The starting design is a 90-residue minibinder with two helices that lie against its target, a DUF3489 domain-containing protein from Alphaproteobacteria.

Target sequence: MAKFKLTDIHKLILSAAATRPDGNLLPPPEGLGELSEMLRTSYGELLQHKFAMEVETGDQTQVWRIGEGKTFGLIITDKGKAAAGEVQPPTAKPVKKIDMVLDMLRREQGATLAELIDATGWLPHTTRAALTGLRKKGHILEKATRDGATCYATMAVA

Starting design: SRRRRRLRYIERLLRSLLRHLRRSRRMTYRAYRELRRERRELARNGRASGRELREYDRELRELRMEYRLLARAYRSVRRWYREVVRRRRQ

On the binder's first helix, L13, L14 and L17 cover target I9, K11 and L12, while R6 and S16 hydrogen-bond to target S15 and D8, respectively. On its second helix, W80 nestles against target L12, P29, G31 and L32, A73 meets target L35, and R72 forms a salt bridge with target E34.

All structures and binding effects here come from a computer model, not from experiment. Each candidate is made from, and compared with, the best design so far, called the template. Mutations are always in the binder.

## Candidate 1

Changing I to R at position 10, L to Y at 35 and S to Q at 76 greatly reduces predicted binding. The model finds no reliable placement for this candidate. In the template, binder I10 grazes target L12 and S15, binder L35 makes no lasting contact, and binder S76 hydrogen-bonds to the backbone of target G31. A charge beside a leucine or a longer side chain at 76 could be responsible.

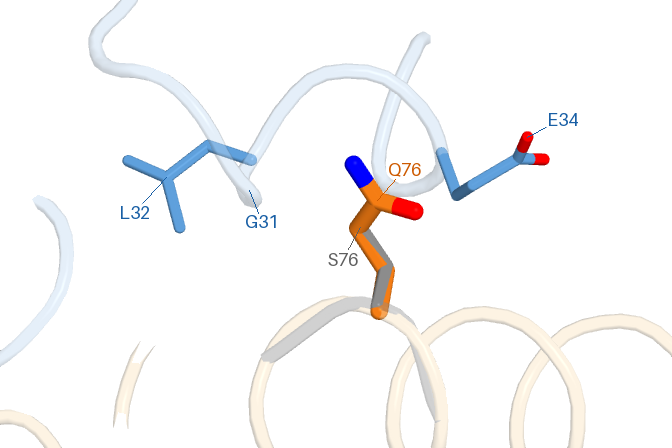
S to Q at position 76, overlaid on the template's pose near target G31, L32 and E34, with the old side chain gray, the new one orange and target residues blue. Each close-up shows one of several predicted models, with close polar atoms joined by dashes; the text follows the consensus of the predictions, so the two can differ.

## Candidate 2

With A to W at position 73 and V to K at 77, the design is far less likely to bind, by the model. Binder A73 rests against target L35, and binder V77 brushes target G31 and L32. The mutant has no dependable pose, perhaps because this close approach has little room for a large ring or a charged side chain.

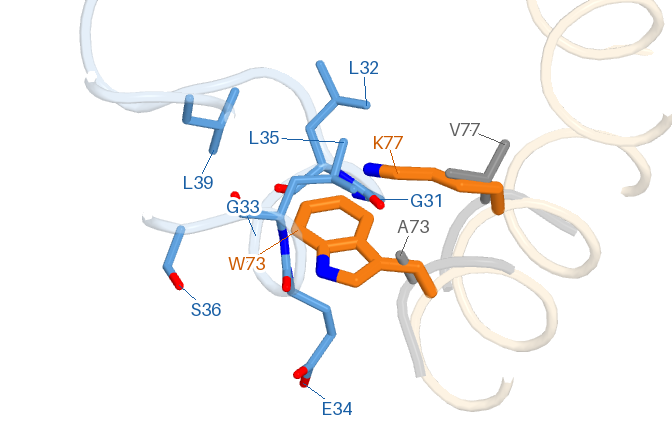
A to W at position 73 and V to K at 77, overlaid on the template's pose near target G31, L32 and L35.

## Candidate 3

A single mutation, Y to F at position 9, makes the modelled interaction much weaker. Binder Y9 only skims target K11, A83 and A84, yet without its hydroxyl the model cannot settle on a pose. Such light contacts do not explain the loss.

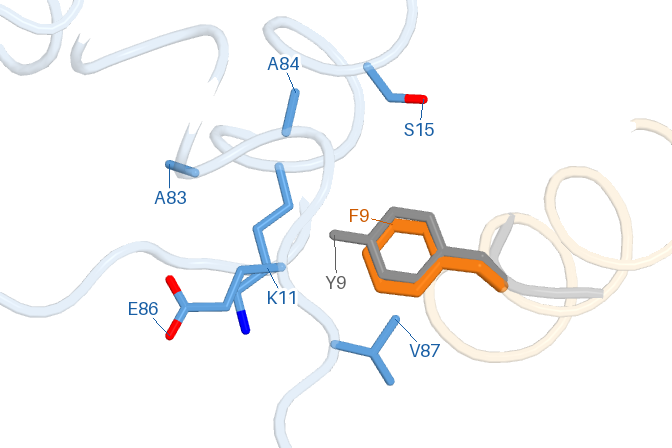
Y to F at position 9, overlaid on the template's pose near target K11, A83 and A84.

## Candidate 4

Mutating H to D at position 20 and V to T at 84 improves predicted binding. Neither original residue holds a contact, T84 gains none, and D20 sits near target D8, a like charge. Elsewhere, binder M27 gains packing with target A130 and binder E34 with target K136, while binder R6 loses a hydrogen bond to target S15. The benefit may be indirect, since the mutated residues' contacts do not account for it. Both mutations enter the template.

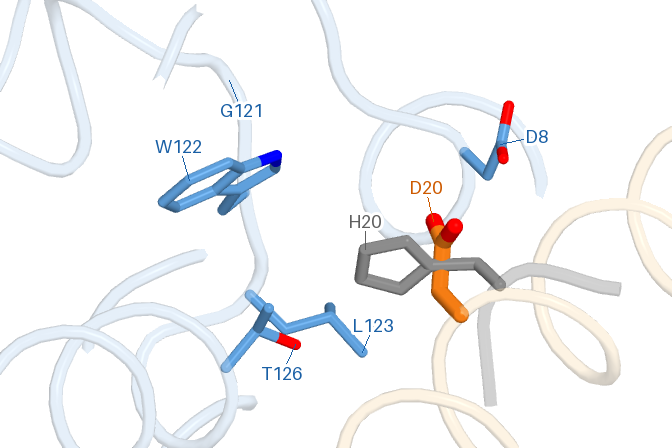
H to D at position 20, shown with target D8, W122 and L123.

## Candidate 5

After Y to N at position 9, L to E at 13 and L to I at 69, predicted binding falls sharply. No convincing pose remains. In the template, binder Y9 touches target G85, binder L69 is barely engaged, and binder L13 lies across target D8, K11 and L12. Glutamate at 13 is a plausible cause, as it would replace hydrophobic packing with a negative charge near an aspartate.

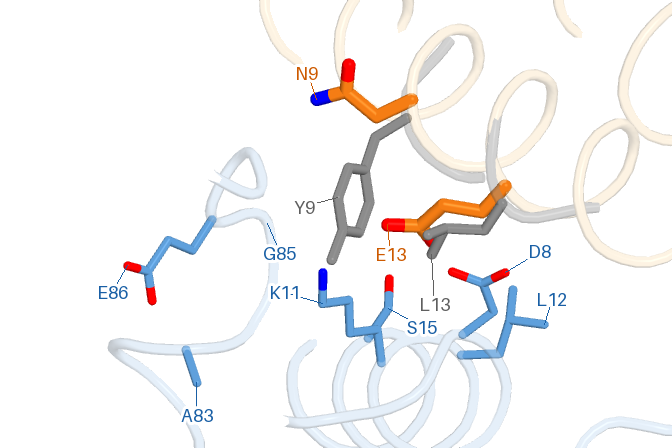
L to E at position 13 and Y to N at 9, overlaid on the template's pose near target D8, K11, L12 and G85.

## Candidate 6

This candidate changes R to E at position 23, E to M at 62 and L to Y at 70, and the modelled interaction gets stronger. The pose shifts. Binder L70 touched target H125, whereas Y70 reaches target M38, L123 and T126 and hydrogen-bonds to the L123 backbone. Binder M62 now leans on target H125, where glutamate made no steady contact. Position 23 loses its faint touch on target W122, and binder D20 moves clear of target D8. The added packing probably helps, though no mutation is tested alone. All three are carried forward.

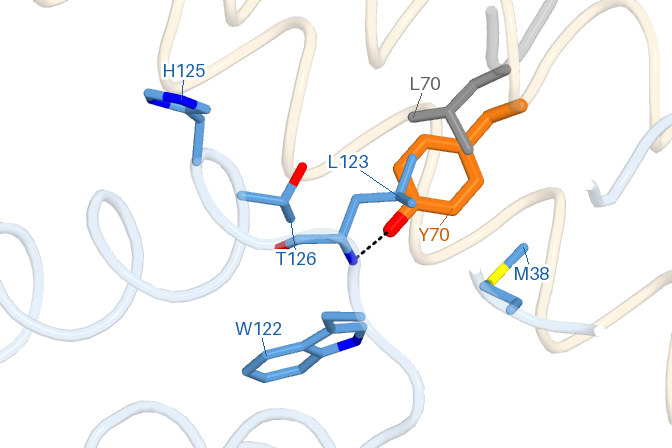
L to Y at position 70, shown with target M38, L123, H125 and T126.

## Candidate 7

Combining E to F at position 59, L to P at 69 and Y to F at 70 leaves predicted binding greatly reduced. All three positions lose hold of the target: binder E59 had bonded to target H125, and binder L69 and Y70 had both contacted target L123. Phenylalanine side chains cannot replace those hydrogen bonds, and proline tends to disrupt a helix, so several causes are possible.

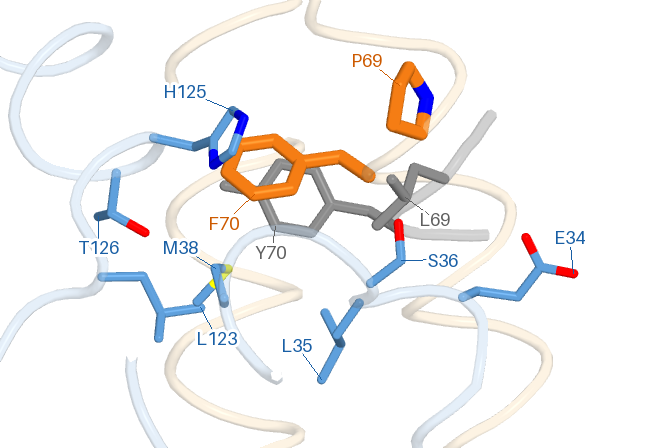
Y to F at position 70 and L to P at 69, shown with target M38, L123 and T126.

## Candidate 8

Introducing L to W at position 13, L to F at 17 and L to E at 69 makes the design much less likely to bind, by the model. Its placement becomes uncertain. In the template these leucines contact target L12, I9 and L123, respectively. The larger rings may overfill the first two sites, and glutamate is a poor match for the nonpolar third.

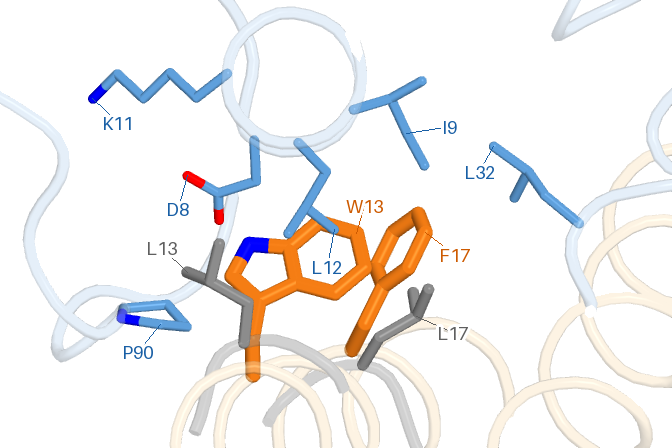
L to W at position 13 and L to F at 17, shown with target D8, I9, K11 and L12.

## Candidate 9

With R to F at position 19, S to A at 24 and L to Y at 69, the design is more likely to bind, by the model. Binder R19 had no steady partner, but F19 lies along target loop residues P94, V95 and K96. Binder Y69 keeps the leucine's contact with target L123 and extends to target L35. Position 24 remains marginal, and binder E23 now meets target K96. The rings' added coverage may outweigh the return of binder D20 toward target D8. This becomes the template.

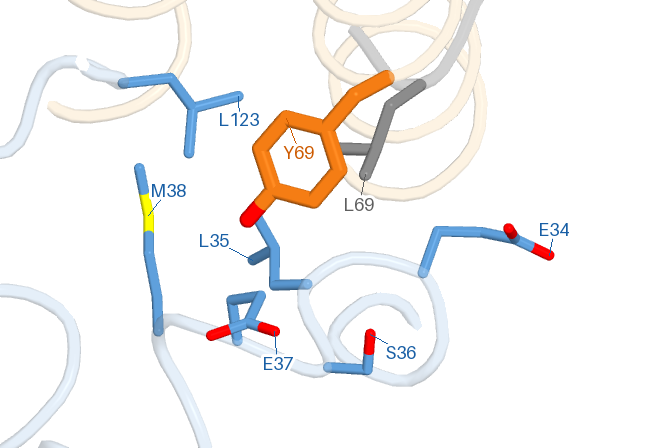
L to Y at position 69, shown with target L35, M38 and L123.

## Candidate 10

Changing M to I at position 27 leaves predicted binding essentially unchanged. Binder I27 keeps methionine's contacts with target W122 and A130 and adds target T126 and A129. Touching more residues brings no clear benefit here, and the template keeps M27.

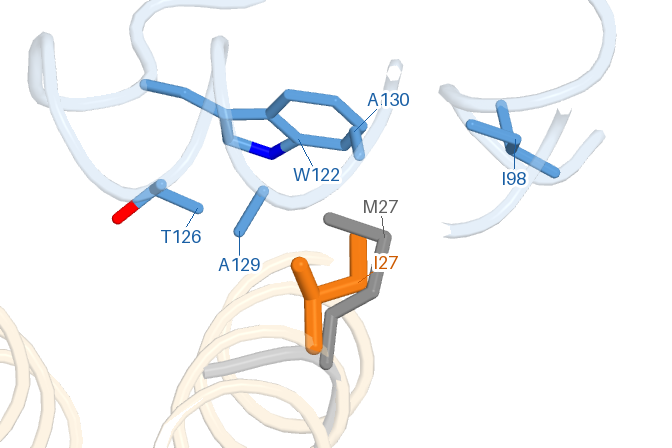
M to I at position 27, shown with target W122, T126, A129 and A130.

## Candidate 11

When E goes to R at position 66, Y to W at 69 and R to Y at 72, the modelled interaction becomes far weaker. No trustworthy pose emerges. In the template, binder E66 hydrogen-bonds to the backbone of target H125 and T126, at the start of a helix, where exposed NH groups suit a carboxylate much better than an arginine. Tyrosine also cannot form binder R72's salt bridge with target E34, and tryptophan may crowd target L35 and L123.

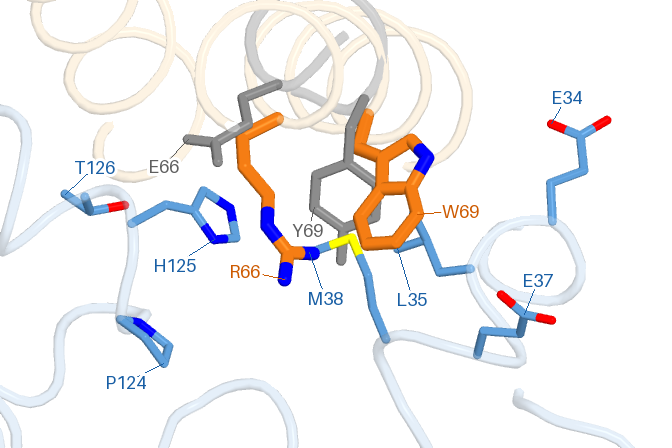
Y to W at position 69 and E to R at 66, shown with target L35, H125 and T126.

## Candidate 12

Mutating R to W at position 12, A to L at 24 and L to E at 63 reduces predicted binding by a wide margin. Binder W12 and L24 firm up faint contacts with target P90 and W122, respectively. However, binder E63 gives up leucine's packing on target H125, binder E59 loses its packing there too, and the salt bridge from binder E34 to target K136 disappears. These losses seem to outweigh the gains.

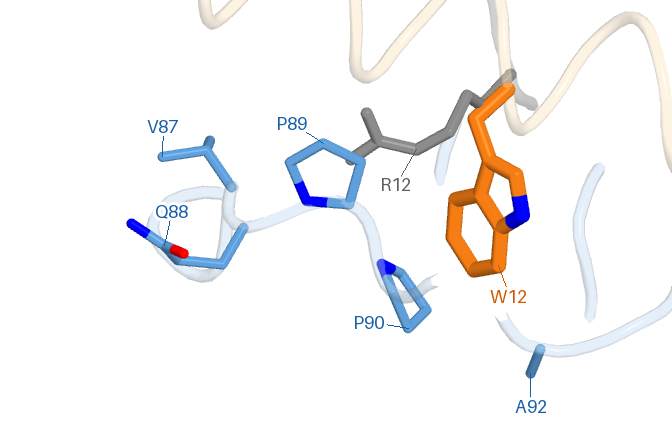
R to W at position 12, shown with target Q88, P89 and P90.

## Candidate 13

The mutations M to F at position 27, R to L at 72 and S to Q at 76 make the modelled interaction much weaker. Binder F27 retains target W122 and A130. Binder L72 still touches target E34 but without a salt bridge, and binder Q76 touches target G31 without serine's backbone hydrogen bond. Packing largely survives, which suggests that the lost polar bonds matter.

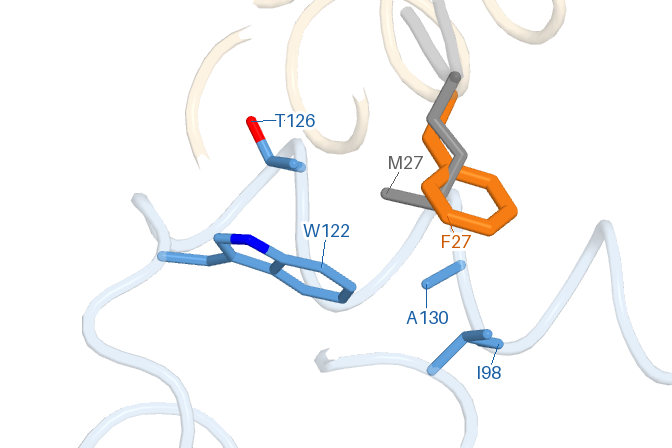
M to F at position 27, shown with target W122 and A130.

## Candidate 14

With R to Y at position 12, the design is about as likely to bind, by the model. Arginine brushes the target's Q88 to P90 loop, and tyrosine settles against P90. Ring-on-proline packing is often favorable but appears to add little here, so binder R12 stays.

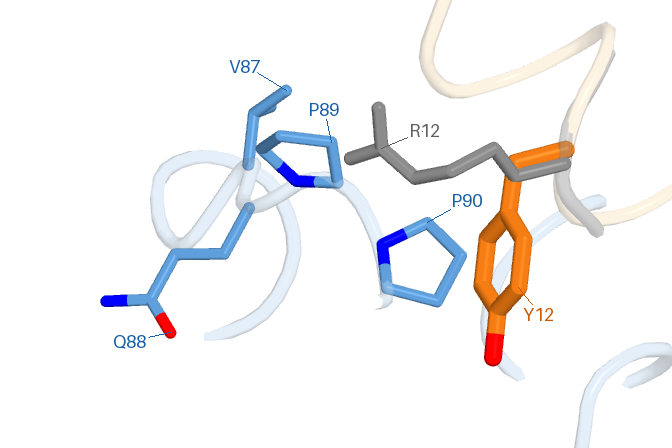
R to Y at position 12, shown with target Q88, P89 and P90.

## Candidate 15

Changing A to G at position 73 improves predicted binding. Alanine pressed on target L35, while glycine only grazes target E34 and L35. Meanwhile, binder Y69 gains a hydrogen bond to the backbone of target E37. Glycine usually costs helix stability, but removing the methyl group may let the surfaces fit more closely, consistent with possible crowding by tryptophan earlier. G73 joins the template.

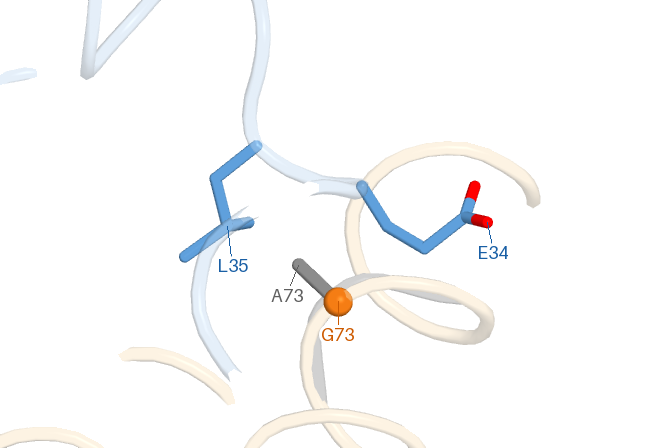
A to G at position 73, shown with target E34 and L35.

## Candidate 16

After Y to H at position 9, the modelled interaction holds roughly steady. Tyrosine's packing on target Q88 gives way to a faint touch on target E86, and binder R6 slips off target T19. Histidine is tolerated where phenylalanine was not, so a polar ring may suffice, although the template has changed in between. Binder Y9 is retained.

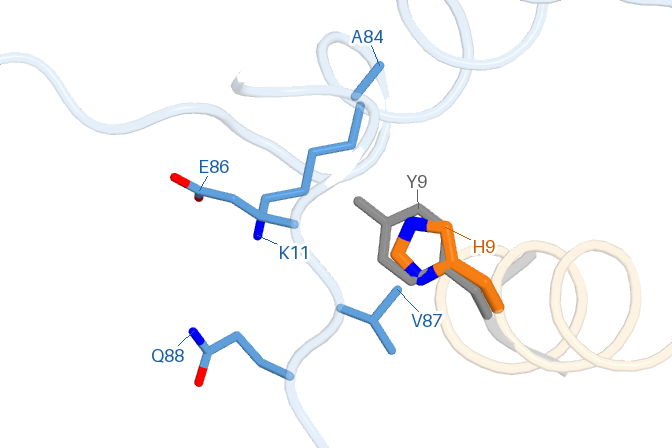
Y to H at position 9, shown with target E86 and Q88.

## Candidate 17

Mutating M to L at position 27 has no clear effect on predicted binding. Like isoleucine, leucine keeps target W122 and A130 and adds target T126 and A129. The patch appears to accept several aliphatic shapes, and binder M27 remains.

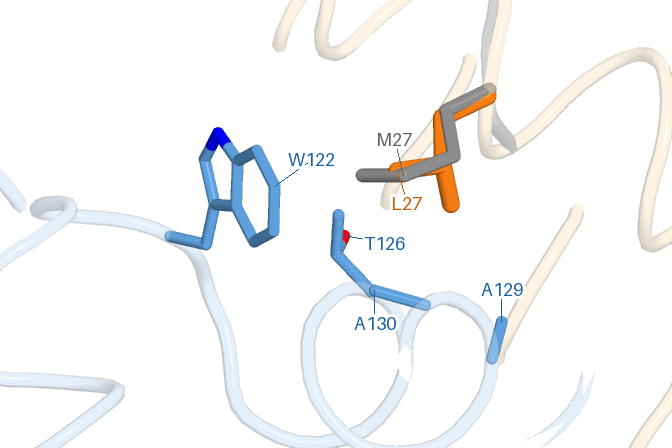
M to L at position 27, shown with target W122, T126, A129 and A130.

## The resulting design

Candidate 15 is the best overall, with a confidently modelled interface and far better predicted binding than the start. Its new residues are F19, D20, E23, A24, M62, Y69, Y70, G73 and T84.

Final design: SRRRRRLRYIERLLRSLLFDLREARRMTYRAYRELRRERRELARNGRASGRELREYDRELRMLRMEYRYYARGYRSVRRWYRETVRRRRQ

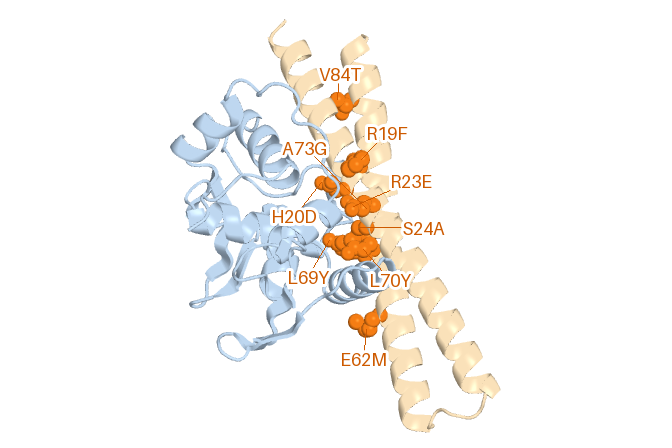
The whole final complex, with the target pale blue, the binder pale orange and side chains that differ from the start as orange spheres.

## What this target wants

The predictions favor hydrophobic cover for target I9, L12 and L32, supplied by binder L13, L14, L17 and W80. They also favor a design with tyrosines at binder positions 69 and 70, which combine packing around target L35, M38 and L123 with backbone hydrogen bonds. Binder F19 covers the loop at target P94, and binder M62 and L63 flank target H125. At binder position 73, the one mutation that helps on its own points to the smallest residue, glycine. Binder position 27 accepts methionine, isoleucine or leucine.

The favored polar contacts are binder E66 at the target helix starting near H125, binder R72 opposite target E34, binder S76 at the target G31 backbone, and binder E34 and E38 near target K136.

The predictions argue against phenylalanine at binder position 9. With less certainty, because these mutations come in groups, they also discourage charge or extra bulk at binder positions 13 and 73, a larger ring at 17, proline at 69, glutamate at 63, and replacing the polar partners at 66, 72 and 76.